How a nanobody grips a DUF3630 domain-containing protein

Our target is a DUF3630 domain-containing protein from Pseudomonas, possibly one domain of it: MKQLEFEKVGDINSFFPYLCVYFKGESEPFMDVGISEKGVIEFTFYPSKKNVVLSISQWEELSARAQVFLMAELRNKEFE
The binder is a nanobody of 112 residues, and we start from this one: EVQLVESGGGLVQAGGSLRLSCVASGITLSGRMLAWYRQPPGNERDWVATIYDTVEIYADSVKGRFTVSRDNAKNTLYLQMNSLEPEDTATYYCWDDDAKIWGQGTLVTVSS

Predicted starting complex, target first:
Amino acid sequence: MKQLEFEKVGDINSFFPYLCVYFKGESEPFMDVGISEKGVIEFTFYPSKKNVVLSISQWEELSARAQVFLMAELRNKEFE
Amino acid sequence: EVQLVESGGGLVQAGGSLRLSCVASGITLSGRMLAWYRQPPGNERDWVATIYDTVEIYADSVKGRFTVSRDNAKNTLYLQMNSLEPEDTATYYCWDDDAKIWGQGTLVTVSS
């Protein structure tokens, strides 16, 4: 089971950046974490020819990282 | 140069306690998104706990037994581990998500 890696990606046309999620060593993310205009976390899983398999530990990690991402981004907007 | 250095690992009996430290240099830990991970022998690195601002989030397997904390004066991240079980045996790593750096790890061995 490959480790997860997270990369924040800015989009000048969006109110919030996304958090792209990769399996370590892969060049393409398999999903991202976005924030809606109402401040709600949204998970977007990308189409793929291979199954995406996450352990329960990886699912917990993803959830925790998304929660902290939301908190950090709402705080960043507070100081703009 | 930014570095994270873990310490405090060792051999402990089941039911025992340890406190791990992660000392940072080249950065100030205050306000950063920091985490502990662990890698059991022969297995992948698993997430343990994250701290950001005043929020602490834990993996279910350690919740109620482990406490992550930060001492800004000492520029140090801590992991207090209580009620240790053999399944907690692993190399523990600190992670700075903002800088994208790992520490070198500290080995914890919990004997039955």

Residues are numbered sequentially along each chain, so the nanobody numbers don't follow an antibody scheme. Everything here is computed: the structures are models, the binding outcomes are predictions, and no measured affinity supports either.

The modelled site is mostly one helical face of the target. Val68, Met71 and Ala72 give it a greasy patch, with Ala64 and Gln67 nearby. Charge surrounds that patch: Glu60 and Glu61 are acidic, Arg65 and Arg75 basic. Phe6, on a strand, lies at the edge.

In the starting nanobody, CDR1 places Met33 against Arg65 and Val68. CDR2 lays Tyr52 over Val68, Met71 and Ala72, pairs Asp53 with Arg75 in a salt bridge, and sets Val55 on Met71 and Ile57 on Ala64 and Gln67. In CDR3, Asp97 forms a salt bridge with Arg65, while the Lys100 side chain hydrogen-bonds to the backbone of Phe6. The framework helps too: Tyr37 hydrogen-bonds to Glu61, and Trp47 rests on Glu60, Glu61 and Ala64. This is the current lead, and each mutant is compared with the lead of its moment.

The first mutant carries Asp53Gln and Lys100Ala. The pair is predicted to be strongly deleterious, so the current lead stays. Asp53 gives up its salt bridge with the target's Arg75, and Lys100 its hydrogen bond to the Phe6 backbone. The model finds no reliable placement for either new side chain. A likely factor is that glutamine has no charge to offer Arg75, but the two mutations can't be separated.

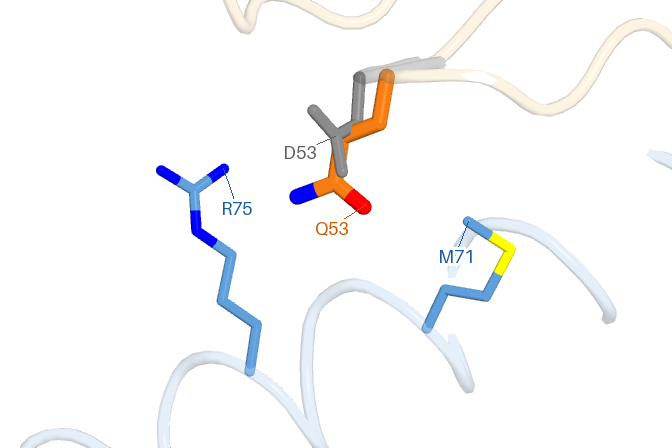
Close-up of Asp53Gln, with the old side chain gray, the new one orange, and target residues Met71 and Arg75 blue. Throughout, dashed lines are the polar contacts of just the one model drawn; the text counts only contacts that most of the models share.

The next mutant combines Tyr52Arg with Ile57Gly, and the modelled interaction gets much weaker. The lead is unchanged. Tyr52 covers Val68, Met71 and Ala72, and Ile57 covers Ala64 and Gln67; neither replacement settles into a dependable position. Probably a charged arginine suits that greasy patch poorly, while glycine has no side chain to cover anything.

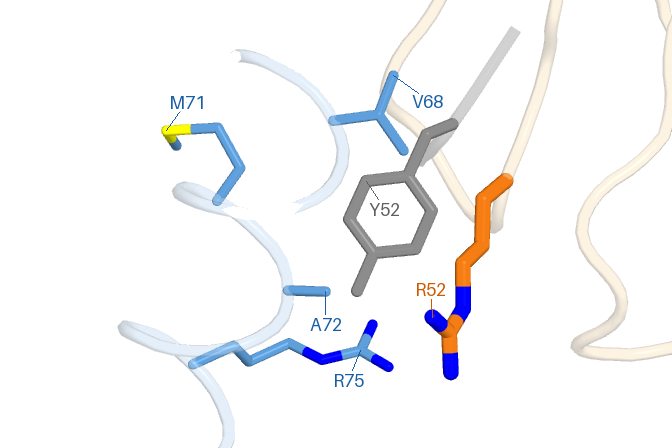
Close-up of Tyr52Arg near target residues Val68, Met71, Ala72 and Arg75.

Now take Met33Leu with Tyr52Gly. This mutant is predicted to weaken binding severely, and the lead holds. Leu33 still rests on the target's Arg65 and Val68, just as Met33 does. Gly52, by contrast, keeps no lasting contact with the target. The loss of the aromatic side chain is the more visible damage, though Met33Leu isn't tested alone.

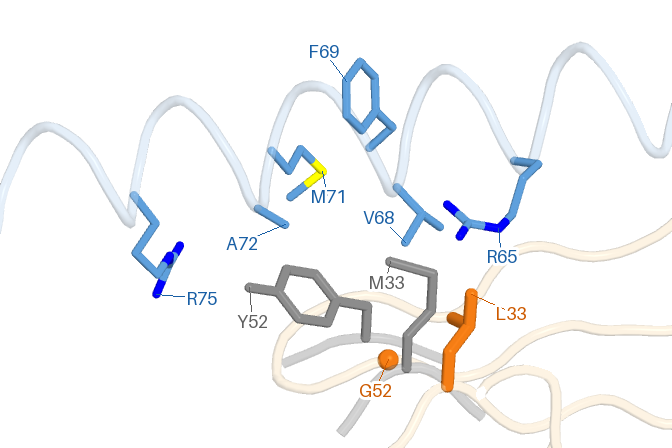
Close-up of Met33Leu and Tyr52Gly, with target residues Arg65, Val68, Phe69, Met71, Ala72 and Arg75.

Met33Tyr and Asp53Gln come together in the following mutant. They are predicted to be deleterious, a plain loss rather than a large one, and are not carried forward. Tyr33 keeps the contacts with Arg65 and Val68. Gln53 hydrogen-bonds to Arg75 where Asp53 has a salt bridge, and the backbone of Trp47 gains a hydrogen bond to the target's Ser57. One plausible reading is that a neutral hydrogen bond doesn't fully replace the charge pairing at Arg75.

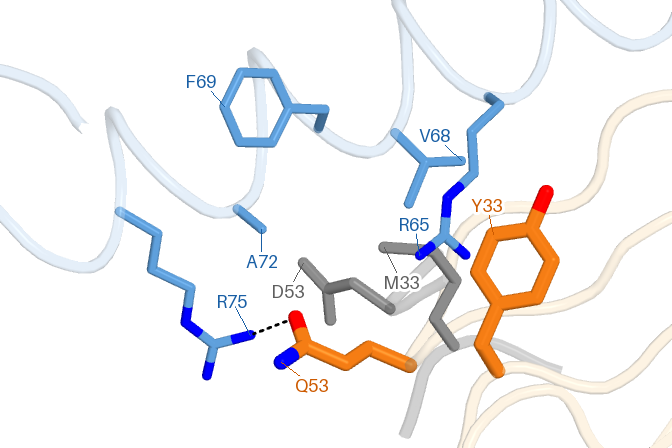
Close-up of Met33Tyr and Asp53Gln, with target residues Arg65, Val68, Phe69, Ala72 and Arg75.

In CDR3, we try Asp97Asn plus Lys100Arg. The pair is predicted to be strongly deleterious; the lead remains. Asp97 holds Arg65 through a salt bridge, and Lys100 reaches the Phe6 backbone while sitting close to the like charge of Arg65. Neither new side chain is placed with confidence. Asparagine is neutral, so losing the attraction to Arg65 may well contribute.

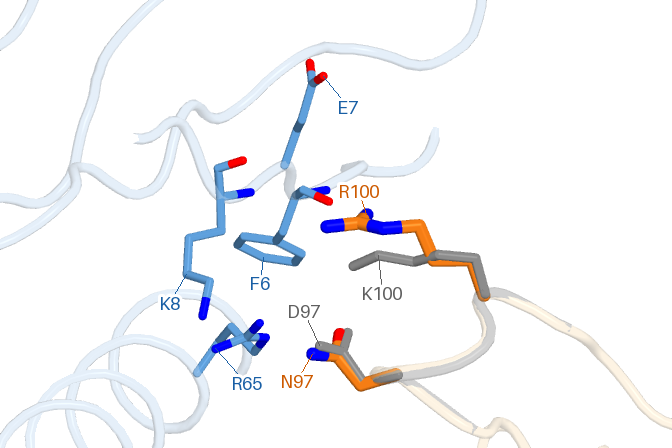
Close-up of Lys100Arg and Asp97Asn, laid onto the earlier design's pose, with target residues Phe6, Glu7, Lys8 and Arg65.

Asp97Asn returns, this time beside Tyr52Ile, and again the modelled interaction gets much weaker. We keep the lead. Isoleucine is greasy enough for Val68, Met71 and Ala72, but it is smaller than tyrosine and not aromatic, which may matter here. No trustworthy position emerges for Ile52 or Asn97, so the blame can't be divided.

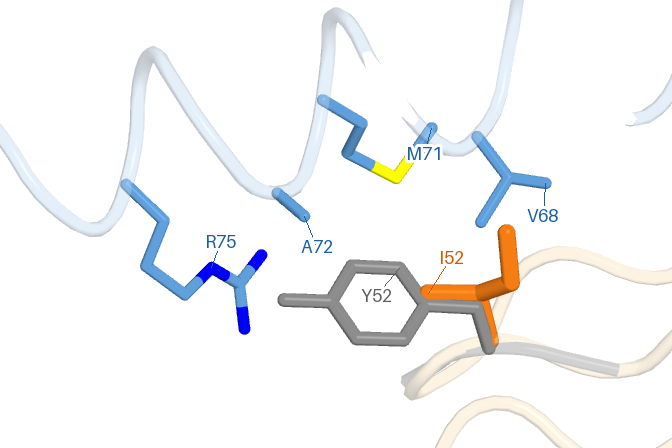
Close-up of Tyr52Ile, laid onto the earlier design's pose, with target residues Val68, Met71, Ala72 and Arg75.

Two neighbors in CDR2 change next: Tyr52Arg and Asp53Leu. This mutant is predicted to be strongly deleterious, and the lead stands. Arg52 replaces the aromatic ring over the greasy patch, and Leu53 replaces the acid that pairs with Arg75. The model can't place either one firmly. A reasonable inference is that the swap puts positive charge near Arg75 while removing the negative charge that balances it.

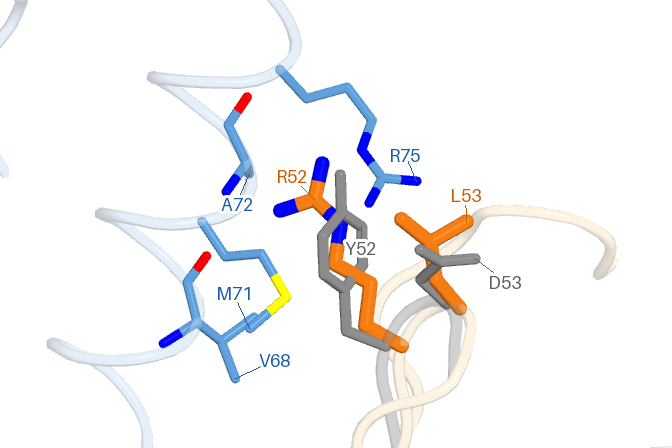
Close-up of Tyr52Arg and Asp53Leu, laid onto the earlier design's pose, with target residues Val68, Met71, Ala72 and Arg75.

Tyr52Phe is a gentler change, and it arrives with Ile57Gly. Together they are predicted to weaken binding by a large margin, leaving the lead in place. Phenylalanine keeps the ring and loses only the hydroxyl, yet neither Phe52 nor Gly57 is confidently placed. Removing Ile57's bulk from beside Ala64 and Gln67 is one possible cause, but phenylalanine isn't cleared either.

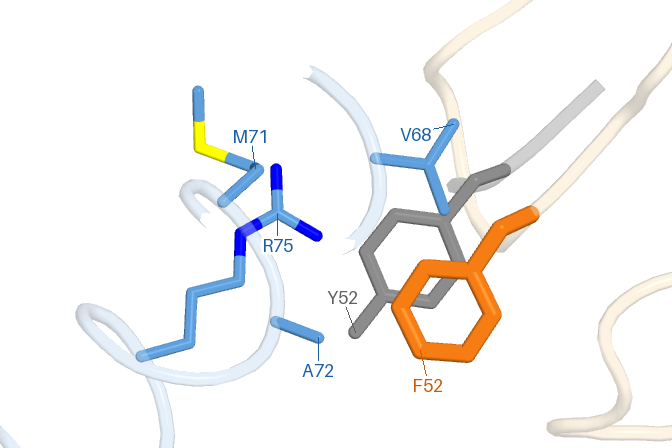
Close-up of Tyr52Phe near target residues Val68, Met71, Ala72 and Arg75.

Here the mutations are Met33Phe and Asp97Ser. The mutant is predicted to be strongly deleterious and is set aside. Phe33 retains the contacts with Arg65 and Val68. Ser97 is another matter: the salt bridge to Arg65 is gone, and no stable contact takes its place. Serine is short and uncharged, which probably explains that lost contact.

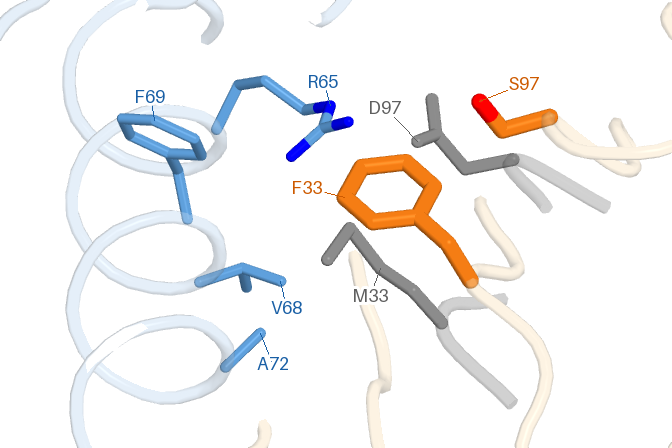
Close-up of Met33Phe and Asp97Ser, with target residues Arg65, Val68, Phe69 and Ala72.

Asp53Ser and Asp97Tyr follow, and the modelled interaction gets much weaker, so the lead is kept. Ser53 manages a hydrogen bond to Arg75. Tyr97 lies against Phe6 and Arg65, and the binder's Trp102 gains contact with the target's Gln3. New contacts don't rescue the prediction, perhaps because both acid-to-arginine salt bridges are gone.

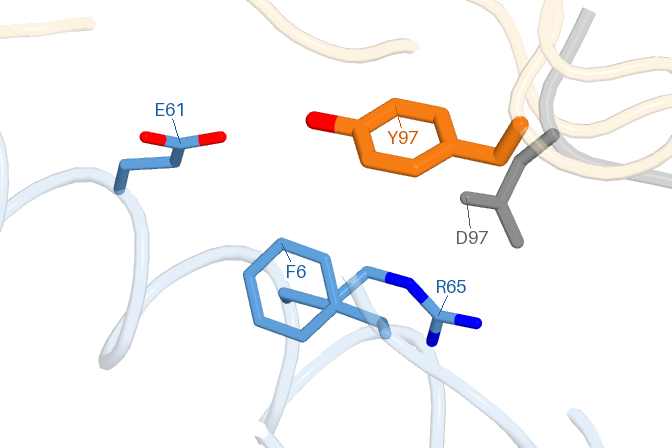
Close-up of Asp97Tyr near target residues Phe6, Glu61 and Arg65.

The next mutant pairs Ala59Leu, at the end of CDR2, with Lys100Arg in CDR3. It is predicted to be beneficial, and it becomes the current lead. Ala59 only grazes Glu60, whereas Leu59 rests on both Ser57 and Glu60. Arg100 keeps the side-chain hydrogen bond to the Phe6 backbone, without the close like charge to Arg65 seen with lysine. Leucine's larger surface may help, but nothing here isolates it from the change at 100.

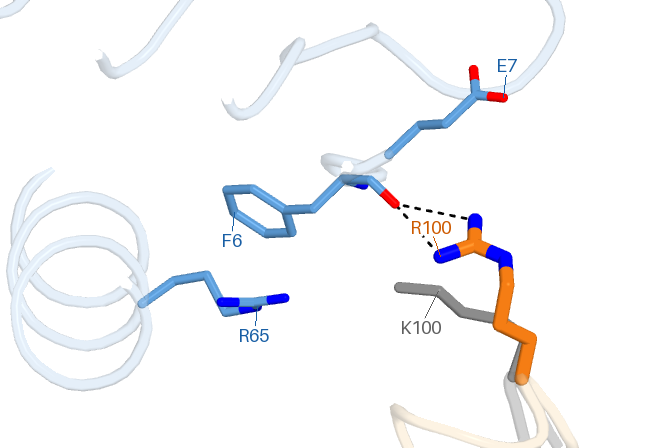
Close-up of Lys100Arg near target residues Phe6, Glu7 and Arg65.

On this new lead, we test Tyr52His with Ile57Leu. The pair is predicted to be strongly deleterious and goes no further. His52 touches only Val68, losing Met71 and Ala72; Leu57 stays on Ala64 but loses Gln67. Histidine is smaller and more polar than tyrosine, a likely poor match for the greasy patch.

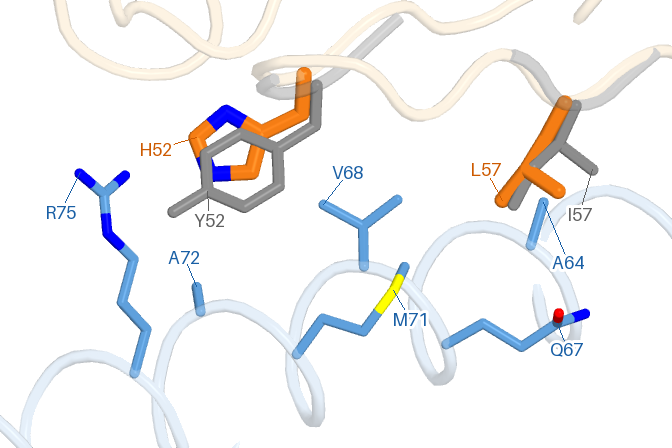
Close-up of Tyr52His and Ile57Leu, with target residues Ala64, Gln67, Val68, Met71, Ala72 and Arg75.

Val55Ile joins Asp97Gln in another mutant, which is predicted to weaken binding greatly. The lead is unchanged. Ile55 still rests on Met71, as valine does. Gln97 merely brushes Phe6 and Arg65, with no salt bridge. The missing negative charge is the clearest difference, though Val55Ile may also play a part.

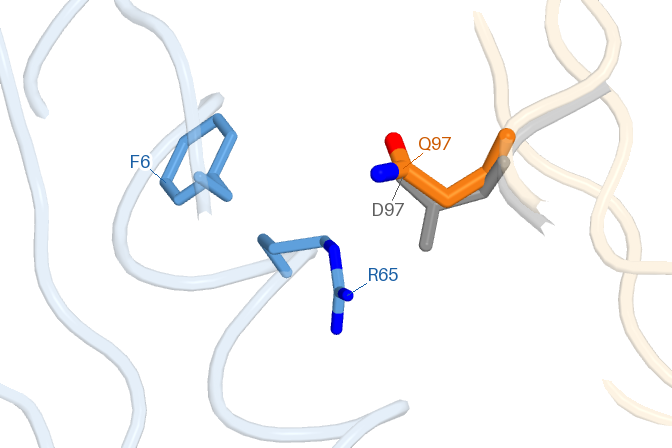
Close-up of Asp97Gln near target residues Phe6 and Arg65.

Both positions altered in the current lead now change again, as Leu59Arg and Arg100His. The mutant is predicted to be deleterious, and the lead holds. Arg59 makes only marginal contact with Ser57 and Glu60, even though Glu60 carries the opposite charge. His100 loses the hydrogen bond to the Phe6 backbone and just grazes that residue. Histidine's shorter side chain could explain the second loss.

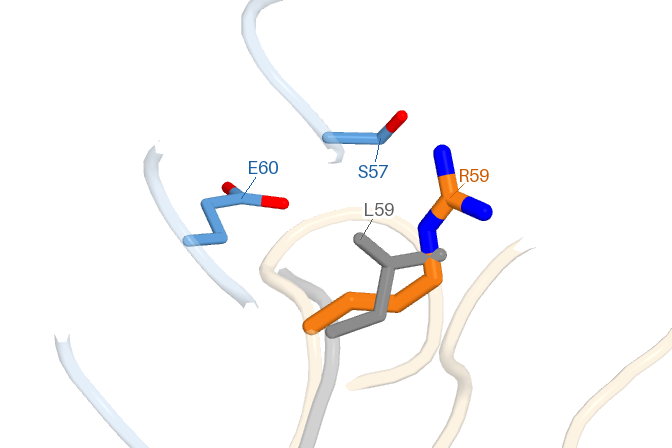
Close-up of Leu59Arg near target residues Ser57 and Glu60.

Consider Tyr58Ser with Asp97Glu. The modelled interaction gets much weaker, and the lead stays put. Glu97 preserves both the negative charge and the salt bridge to Arg65. Ser58 loses a slight touch on Glu60 that Tyr58 makes. The contacts don't account for so large a drop, so a salt bridge at 97 is evidently no guarantee.

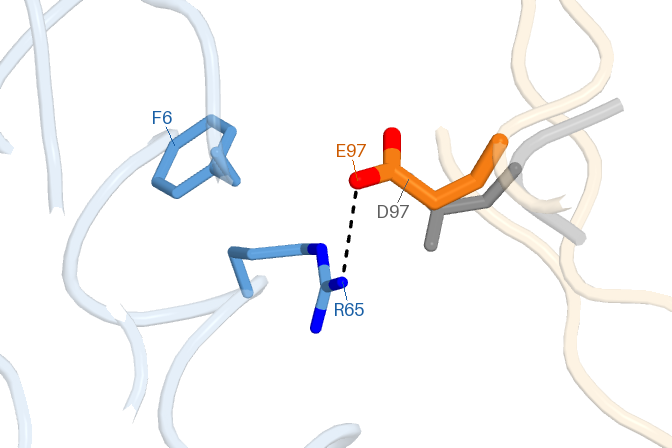
Close-up of Asp97Glu near target residues Phe6 and Arg65.

Tyr58Phe and Leu59Phe sit side by side in CDR2. They are predicted to be strongly deleterious, and we retain the lead. Phe58 still skims Glu60, and Phe59 still rests on Ser57 and Glu60. On paper, nothing is lost, and the contacts offer no explanation.

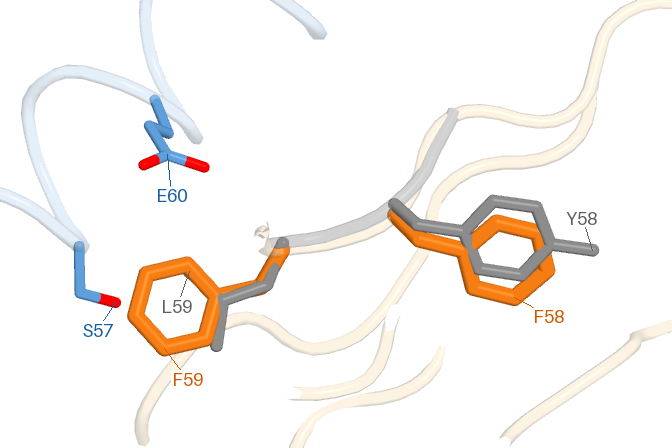
Close-up of Leu59Phe and Tyr58Phe near target residues Ser57 and Glu60.

Asp53Ser is back, now with Arg100Tyr. This mutant is predicted to weaken binding heavily, and the lead survives. Tyr100 keeps the hydrogen bond to the Phe6 backbone. Ser53 loses Arg75 and only brushes Met71. Serine carries no charge to pair with Arg75, a likely part of the problem, while the effect of Arg100Tyr remains unresolved.

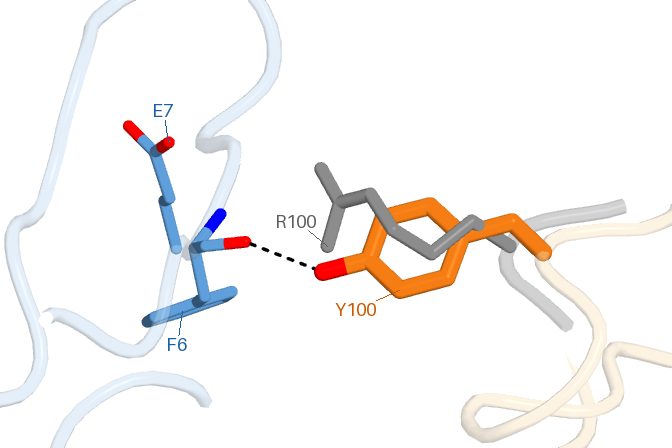
Close-up of Arg100Tyr near target residues Phe6 and Glu7.

Large aromatics enter two loops with Thr50Trp and Asp97Tyr. The outcome is predicted to be strongly deleterious, with no change of lead. Thr50 makes only slight contact with Val68, whereas Asp97 holds the Arg65 salt bridge. Neither Trp50 nor Tyr97 finds a convincing position. Tyrosine can't replace aspartate's charge, but tryptophan's bulk may hurt as well.

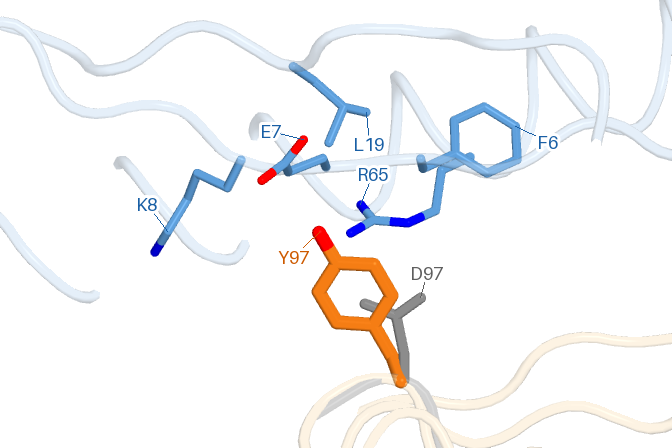
Close-up of Asp97Tyr, laid onto the earlier design's pose, with target residues Phe6, Glu7, Lys8, Leu19 and Arg65.

Met33Ile and Arg100Lys make up the next mutant. It is predicted to be beneficial and takes over as the current lead. Ile33 rests on Val68 but no longer on Arg65. Lys100 keeps the hydrogen bond to the Phe6 backbone and again sits near Arg65's like charge. The contacts alone don't explain the gain, and the two mutations aren't separated.

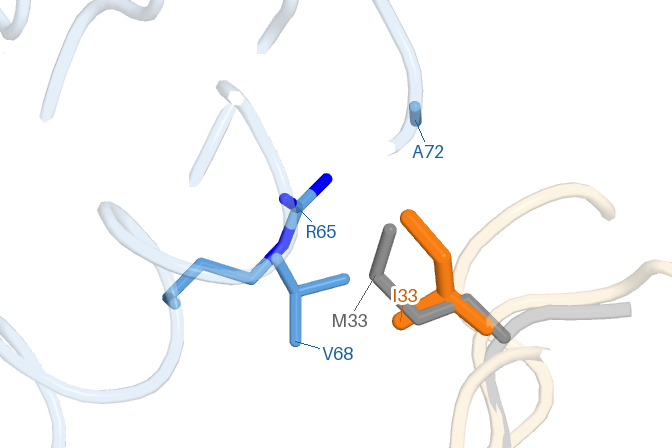
Close-up of Met33Ile near target residues Arg65, Val68 and Ala72.

That mutant is the overall best, and it is predicted to bind better than the starting nanobody. Since position 100 has returned to lysine, only Met33Ile and Ala59Leu distinguish it from the start: EVQLVESGGGLVQAGGSLRLSCVASGITLSGRILAWYRQPPGNERDWVATIYDTVEIYLDSVKGRFTVSRDNAKNTLYLQMNSLEPEDTATYYCWDDDAKIWGQGTLVTVSS

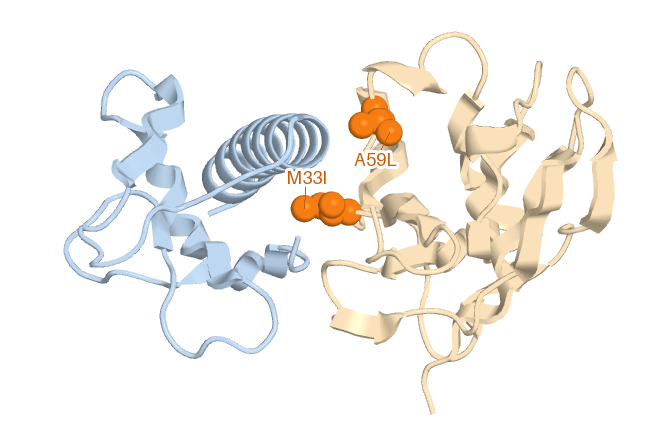
The whole final complex, with the target pale blue, the binder pale orange, and the side chains that differ from the start shown as orange spheres.

So what does this target want from a binder? The predictions favor a broad aromatic side chain at 52 over Val68, Met71 and Ala72, and tyrosine is the safest choice: arginine, glycine, isoleucine, histidine and phenylalanine all appear in much weaker mutants, though always with a partner mutation. They also favor keeping isoleucine at 57, against Ala64 and Gln67. Glycine and leucine both fare badly there, but only alongside changes at 52.

Two acids deserve protection. Asp53 faces Arg75 and Asp97 faces Arg65, and every mutant that changes either is predicted to be worse. Neutral replacements lose the salt bridge. At 97, even glutamate fails in company with Tyr58Ser, so charge alone may not be enough.

Elsewhere there is more room. Position 33 takes a greasy side chain on Val68, with isoleucine in the best design. Position 59 favors leucine over Ser57 and Glu60; arginine and phenylalanine appear only in weaker mutants. Position 100 favors a long basic side chain that reaches the Phe6 backbone, and both lysine and arginine occur in leads. What to avoid, on these predictions, is charge or lost bulk over the greasy patch, and neutral side chains opposite the two arginines. Because every mutant changes two positions, these remain leanings, best tested one mutation at a time.